A minibinder against an FABP-like protein from Endopterygota

The starting design was an 86-residue minibinder that laid two helices and an N-terminal loop against an FABP-like protein from Endopterygota. All the structures described here, and every gain, loss or lack of effect, were computed and not measured.

Target sequence: MSKLVGTYVHEKSENLDQYYSALGVPYIARKMMSFTSPKLTITNDGDTWTITTSTKLRTLKLEFKLGEEYDEDMPGGTLKSTTTVENDSKLVTVSIGPENTKIIRTYEATDDGCVLTLKHDKTGTEGKRYFKKA

Starting binder: QEEFDLEDVSPEELKKFIEEFLKYYKEVAKEKKDDPQVQKFLKFLREIFLEVLEEVREYRPEYRELFTKEEIEEIIEQALFIPPSQ

Predicted structure:
């Protein structure tokens, strides 16, 4: 069905420091986050999707239905998120946070992995995480 | 801003990182100890900090003498703002 379903290991990042800086994340937190290499697992069962991000000490699991708003708890506050399928290789999550901060996350399948693009709508700043199939 | 590679981190760089984290953590904890959002953020900072320290200890076994498990717990305890209900 979707080419995104699978398990992925983190390979590299681009411009994440600038992305998080645009969101107001303090330097020390940004530095700590740059040391983590999360595993990404995407599943789909009927109209229910899960996106699981895990590291050695932390697991974050999002469960949602396409097009339906859900709460996403984050350290900086709760996001109101909606995920849609753009095509069989692409999921787009639009989130609204405190003070109407808008971020857009795009999961896009590649031949051997997945690319997560993170965008801060107001400034246009983008960061990327590159994953390889596990 | 200095780039930080776990494989190449020196003892001096690691010590500076720990000092910077503890200073920042204490500053955040002083702001609003009873604010649920602040407490959630402090929990996040503590969890990531422990993850980074454990990865450094796994990459460089010589650092296990620098930070015993007990010393890490003591650092976190001293950095925590402990409300009466904890």
């Amino acid at each position: 069905m979707s080419k995104l379903v699978g398990t992925y290991v983190h390979e590299k990042s681009e411009n994440l420091d600038q992305y998080y800086s645009a969101l107001g994340v303090p330097y020390i937190a940004r530095k700590m986050m740059s040391f983590t290499s999360p595993k990404l697992t995407i599943t789909n069962d009927g109209d229910t999707w899960t996106i699981t991000t895990s590291t050695k000490l932390r697991t974050l699991k999002l469960e949602f239905k396409l097009g339906e708003e859900y709460d996403e708890d984050m350290p900086g506050g709760t996001l109101k998120s909606t995920t849609t399928v753009e095509n069989d290789s692409k999921l787009v999550t639009v989130s609204i946070g405190p003070e109407n901060t808008k971020i857009i996350r795009t999961y896009e399948a590649t031949d051997d992995g997945c690319v997560l693009t993170l965008k801060h709508d107001k400034t246009g700043t983008e960061g990327k995480r590159y994953f390889k199939k596990a | 801003q200095e780039e930080f590679d776990l494989e190449d981190v020196s003892p001096e760089e690691l010590k500076k990182f720990i000092e910077e984290f503890l200073k920042y953590y204490k500053e955040v904890a002083k702001e609003k100890k009873d604010d649920p959002q602040v407490q959630k953020f402090l929990k996040f900072l503590r969890e990531i900090f422990l993850e980074v320290l454990e990865e450094v200890r796994e990459y460089r076994p010589e650092y296990r003498e620098l930070f015993t498990k007990e010393e890490i717990e003591e650092i976190i305890e001293q950095a925590l703002f402990i409300p009466p209900s904890q």

The binder covered a largely nonpolar stretch of the target running from P26 to F35. Its loop residues F4 and L6 lay on target F35, while F17, F21 and Y24 of its first helix gathered around target I28. From the second helix, I48, F49 and V52 met target M32, and F44 reached target M33 and P75. At the polar border, binder E51 and E58 formed salt bridges with target R58 and K56, respectively. Each mutant was made from the best design so far and compared with it.

The mutant F44Y/E55G had reduced predicted binding. No reliable bound arrangement emerged, so its contacts could not be read. Tyrosine may have put a hydroxyl into the nonpolar site at target M33 and P75, or glycine may have weakened the second helix, although binder E55 had only grazed target F35.

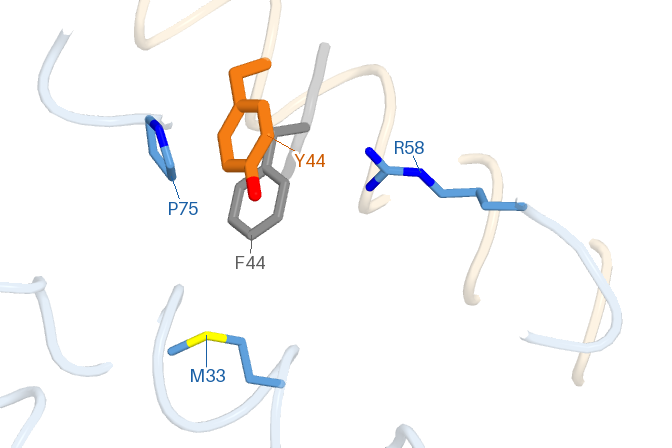
F44Y beside target M33, R58 and P75, with the old side chain in gray, the new one in orange and target residues in blue. Here and below, any dashes link polar atoms that lie close in one sampled model; only those that persist from model to model count as bonds in the text.

With F44W/I48L, predicted binding was greatly improved. In the second helix, W44 kept the contacts with target M33 and P75 and added A29, while L48 stayed on target M32 and traded R58 for M33. Elsewhere, binder E20 paired with target K31, and binder F41 met target P26. The larger ring and differently branched leucine probably fitted the nonpolar surface more fully, though their shares could not be separated. Both replacements were carried forward.

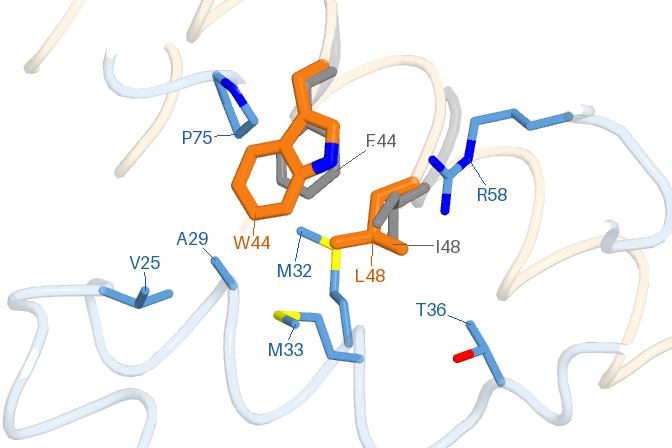
F44W and I48L among target A29, M32, M33, R58 and P75.

L6E/E51S was far inferior by the score. Loop residue 6 left target F35 for S34, and binder F4 also lost F35. S51 kept a hydrogen bond to target T55 but gave up L57 and the salt bridge to R58, and the bridge from binder E20 to target K31 disappeared. Loosening several parts of the interface together may explain the large drop.

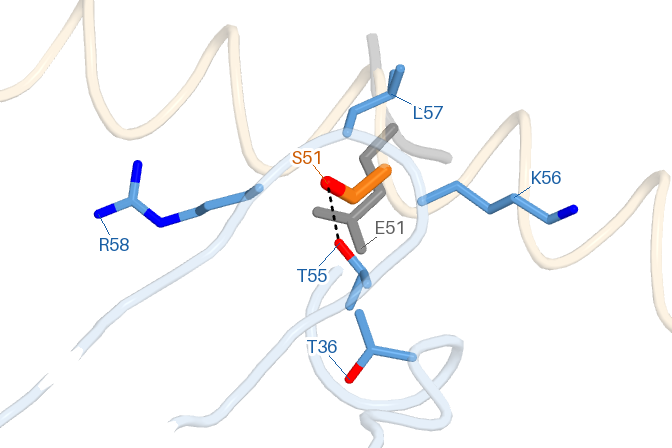
E51S near target T55, K56, L57 and R58.

F17L/E51D improved predicted binding and became the best design so far. In the first helix, L17 retained target K31 and exchanged I28 and M32 for F35. D51 preserved the links to target T55 and R58 and added hydrogen bonds to the backbone of K56 and L57, suggesting that the shorter acid nestled better against this target loop. Binder E54 and E55 also gained contacts. Neither replacement was tested alone.

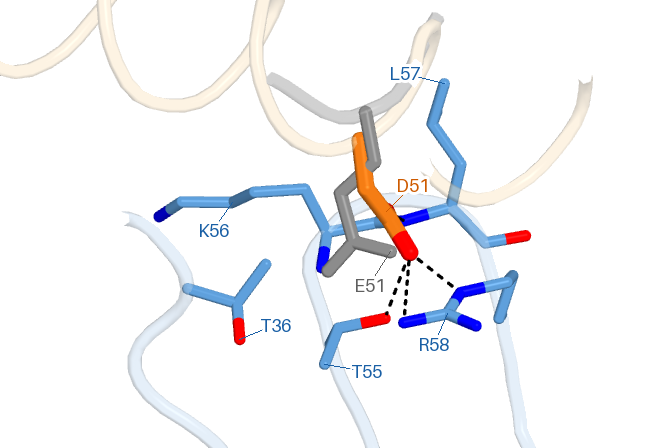
E51D near target T55, K56, L57 and R58.

Predicted binding was reduced by K40Q/F49W. Binder K40, in the second helix, had formed a salt bridge with target D73 and a hydrogen bond to the backbone of M74, whereas neutral glutamine scarcely reached either. W49 lay on target M32 as phenylalanine had. The lost charge pair was a plausible cause, but the added bulk could also have mattered.

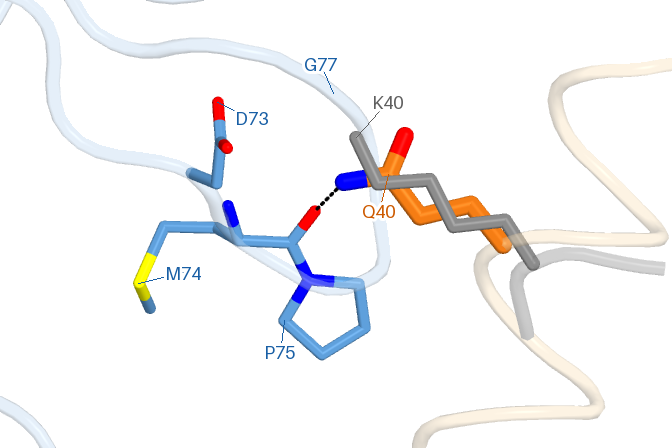
K40Q beside target D73, M74, P75 and G77.

E2L/E58D left predicted binding essentially unchanged. Near the binder's N-terminus, E2 had hardly engaged the target, while L2 lay against target D17, Y27 and R30 and made a backbone hydrogen bond to S34, with no evident benefit. D58 maintained the salt bridge to target K56. The mutant was not kept.

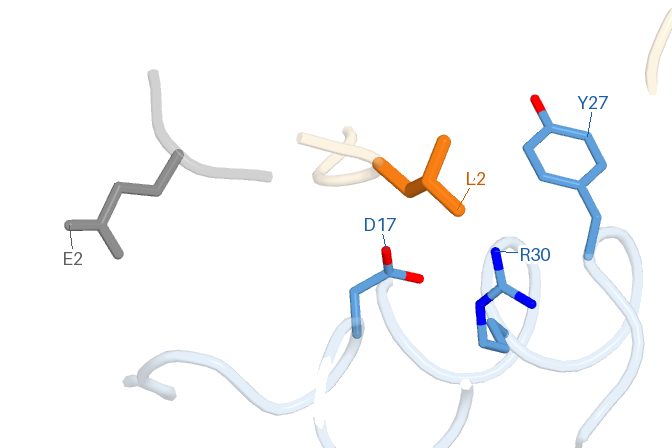
E2L with target D17, Y27 and R30, the old binder laid onto the new pose.

The E2P/D51Q mutant was inferior by the score. P2 made no lasting contact, much like the glutamate before it. Q51 still hydrogen-bonded to target T55 but lost the backbone bonds to K56 and L57 and the bridge to R58, and binder E54 and E55 slipped off target K56. A longer, neutral amide appeared to be a poor substitute for aspartate.

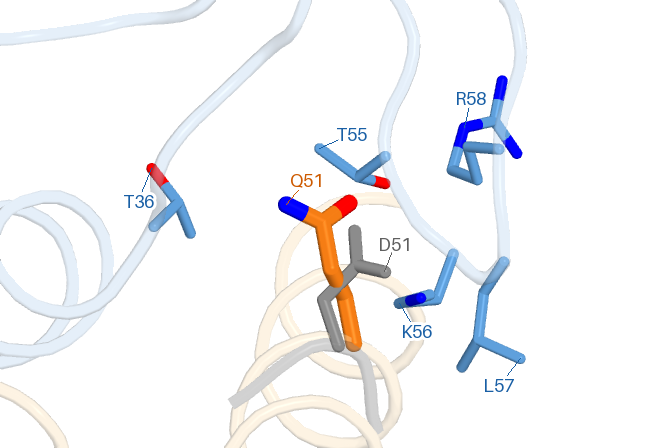
D51Q among target T36, T55, K56, L57 and R58.

For D5A/E58D, predicted binding was about the same. Loop residue 5 only brushed target F35 in either form, and D58 again paired with target K56. That flexible lysine could apparently accommodate either length of acid. Neither replacement was retained.

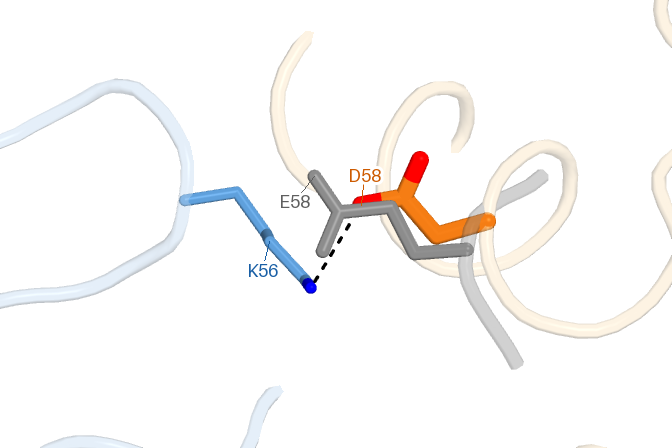
E58D beside target K56.

F4Y/E20Q made no appreciable difference to predicted binding and was set aside. Binder residue 4 moved from target F35 to K31 and formed a backbone hydrogen bond to S34. In the first helix, Q20 rested on target I28 in place of the salt bridge to K31, and binder K40 lost its bond to target M74. The new contacts may have offset the losses.

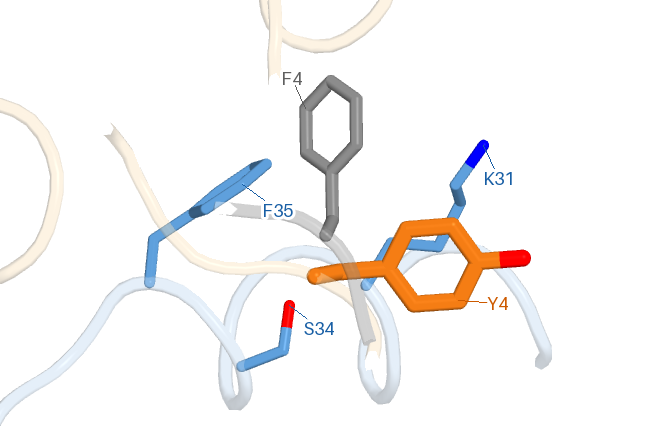
F4Y near target K31, S34 and F35.

With F4M/D51K, predicted binding was reduced. M4 stayed on target F35 and added a backbone hydrogen bond with S34, but K51 merely leaned on target L57, with all the aspartate's polar bonds gone. Binder F21 and V52 also lost target M32. A positive charge was probably unwelcome beside target K56 and R58.

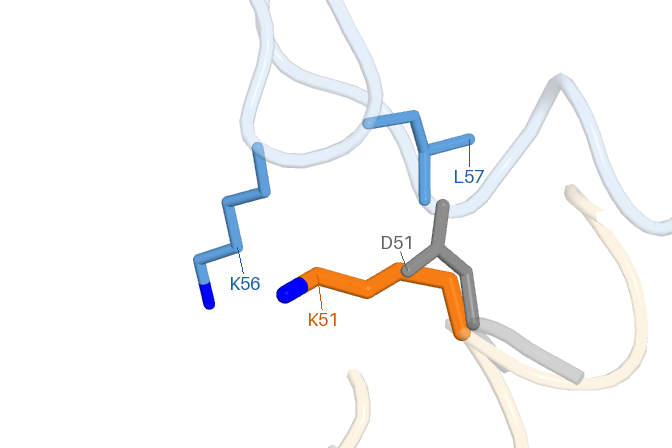
D51K with target K56 and L57, the old binder superimposed on the new pose.

L6Q/L48V proved inferior by the score. Q6 gave up target F35 and only skimmed S34. Binder L48 had by now spanned target A29, M32, M33 and R58, whereas valine reached only M32. Valine is shorter and less suited to a helix, so it may have underfilled this central site, though the loop replacement could have contributed.

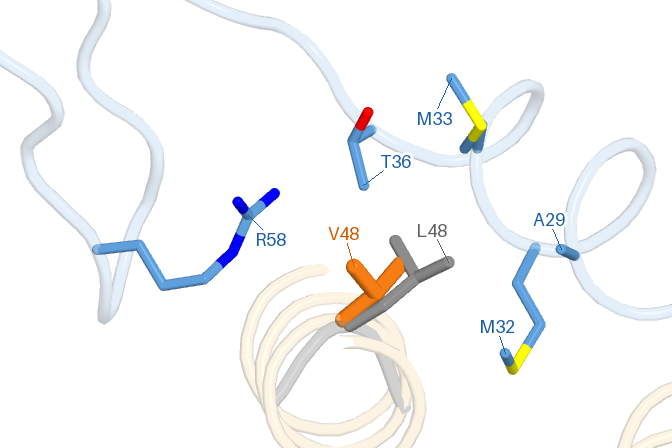
L48V among target A29, M32, M33, T36 and R58.

Predicted binding held about level with D5R/L6T, which was not adopted. R5 found no steady partner where aspartate had barely had one, and T6 kept only a trace of leucine's contact with target F35. Binder E55 gained a hydrogen bond to target S37. Close packing from binder position 6 thus seemed dispensable in this setting.

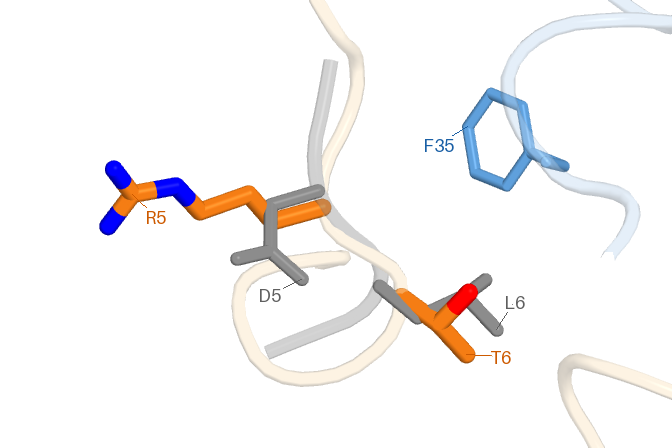
L6T and D5R near target F35.

L45M/L48K sharply reduced predicted binding. Both second-helix leucines had rested on target A29 and M32, and the mutant could not be placed on the target with confidence. Burying a lysine among methionines and near target R58 would be expected to be costly, although an effect of binder M45 could not be excluded.

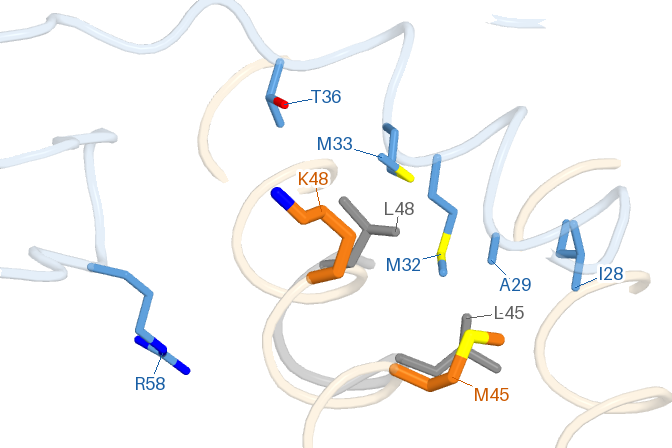
L48K and L45M with target I28, A29, M32, M33 and R58.

The pair F4I/F49Y was inferior by the score. Where binder F4 had lain on target F35, isoleucine made only glancing contacts, while Y49 remained on target M32. Either the loss of the loop's aromatic ring or the arrival of a hydroxyl at a nonpolar site might have been responsible.

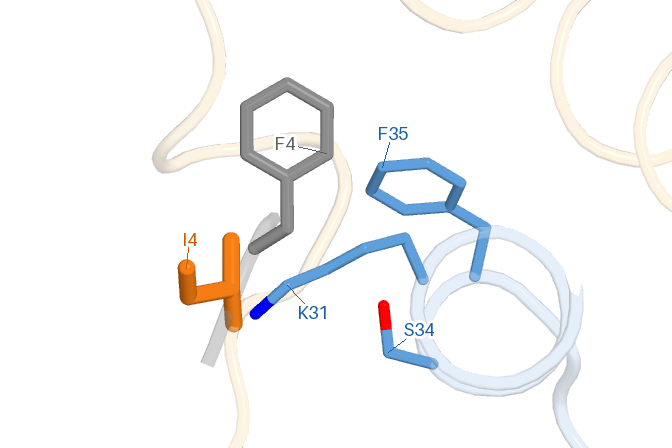
F4I beside target K31, S34 and F35.

After E2L/D35S, predicted binding was effectively unchanged, and the best design so far stood. This time L2 only grazed target S13, which suggested that its earlier contacts were not a stable feature. Binder loop residue 35 had no steady target contact before or after. Binder L14 picked up target F35 without apparent benefit.

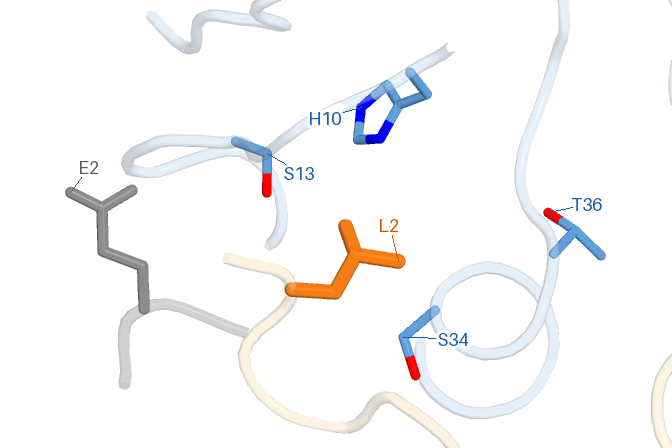
E2L with target H10, S13, S34 and T36, the old binder laid onto the new pose.

L6K/D51S reduced predicted binding. K6 exchanged packing on target F35 for a hydrogen bond to S37. S51 held only target T55, losing the links to K56, L57 and R58, and binder K40 lost its bond to target M74. As before, serine seemed unable to do a carboxylate's work, but again position 6 had changed with it.

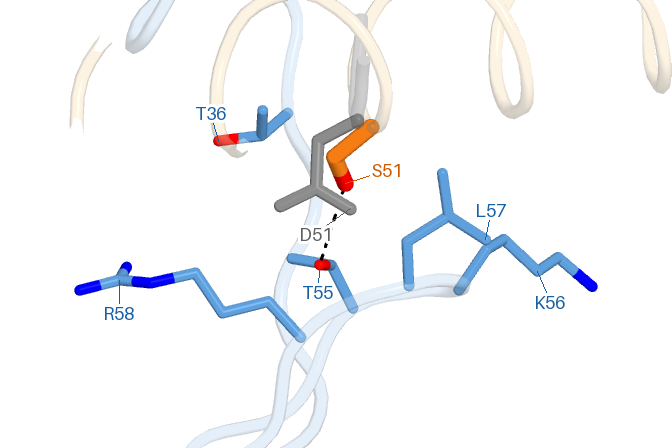
D51S near target T55, K56, L57 and R58.

D8S/L50F was superior by the score, and both replacements were carried forward. Loop residue 8 had no lasting target contact in either form, and residue 50 in the second helix only brushed target L57 as leucine or phenylalanine. The contacts did not explain the gain.

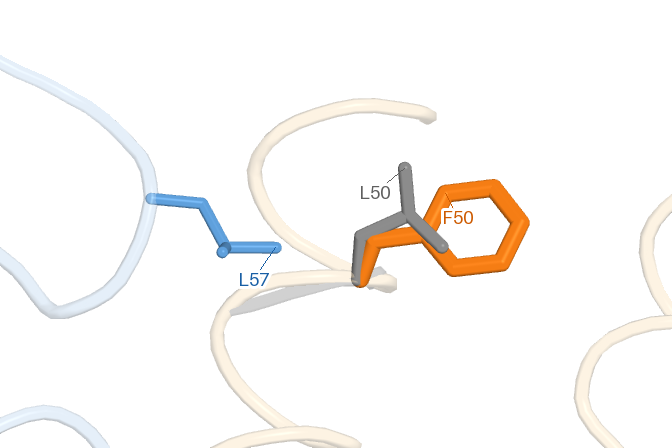
L50F beside target L57.

Predicted binding was reduced in the E3N/Y24H mutant. Loop residue 3 swapped faint contacts with target D17 and S34 for equally faint ones with E11 and K12. In the first helix, Y24 had covered target P26 and I28, but histidine reached only I28. The smaller, more polar ring may have cost more than a new contact between binder D5 and target F35 returned.

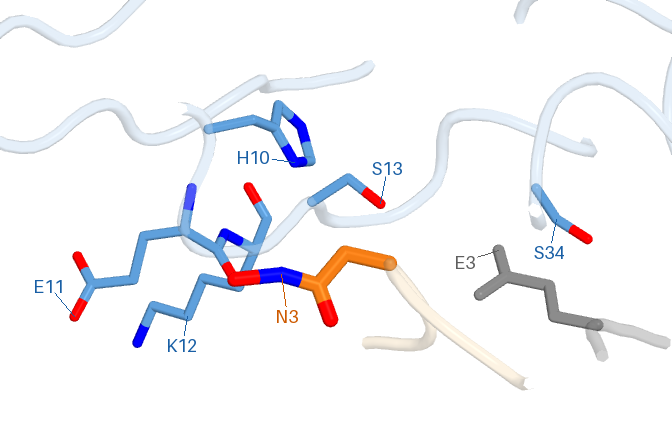
E3N with target H10, E11, K12, S13 and S34, the old binder superimposed on the new pose.

F4D/D51V came out inferior by the score. D4 left target F35 for a salt bridge with K31. V51 touched target T36, T55 and R58, but its side chain could make none of aspartate's hydrogen bonds. Binder L45 and F49 also came away from target M32, so the disturbance apparently reached the nonpolar center.

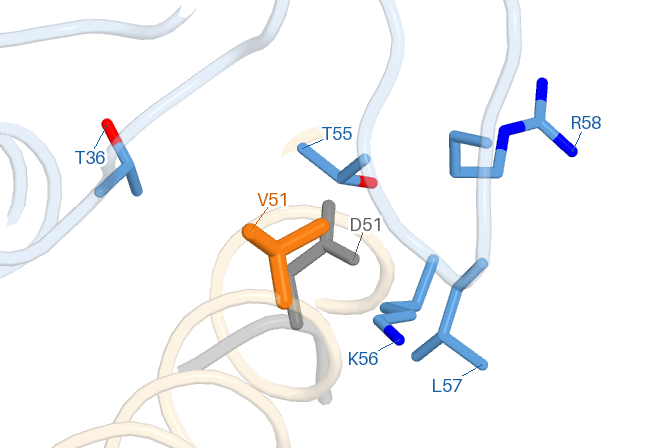
D51V among target T36, T55, K56, L57 and R58.

The best design overall carried D8S/F17L/F44W/I48L/L50F/E51D. Its predicted binding was greatly improved over the start, and its interface was modelled with confidence.

Final binder: QEEFDLESVSPEELKKLIEEFLKYYKEVAKEKKDDPQVQKFLKWLRELFFDVLEEVREYRPEYRELFTKEEIEEIIEQALFIPPSQ

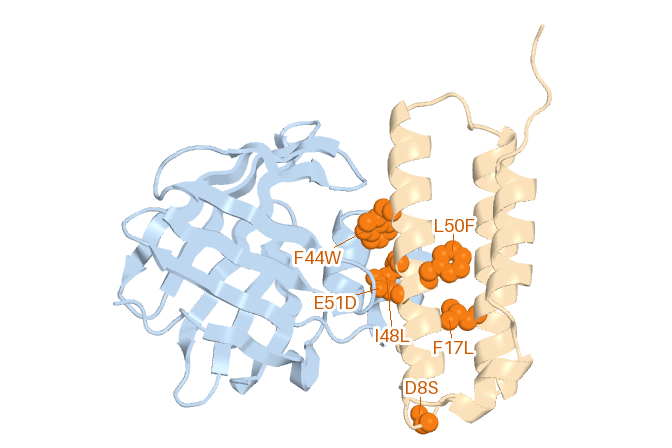
The whole final complex, with the target in pale blue, the binder in pale orange and side chains that differ from the start as orange spheres.

The predictions favored a binder with a broad nonpolar face over target P26, I28, A29, M32, M33 and P75. Binder W44 and L48 formed its center, supported by F21, Y24, F41, L45, F49 and V52, while F4, L6, V9 and L17 surrounded target F35. At the border they favored an acid at binder position 51, best of all in the design with aspartate bonded to target T55 and the backbone of K56 and L57. Complementary charges completed the rim: binder K40 faced target D73, binder E47 faced target R58, and either acid at binder position 58 faced target K56.

Because replacements came in pairs, what to avoid is an inference. The predictions disfavored mutants with a neutral or positive residue at binder position 51, valine or lysine at 48, tyrosine at 44, tyrosine or tryptophan at 49, histidine at 24, glutamine at 40, a nonaromatic residue at 4, or a long polar one at 6. They tolerated tyrosine at 4, threonine at 6 and glutamine at 20, and showed no gain from changing positions 2 or 5.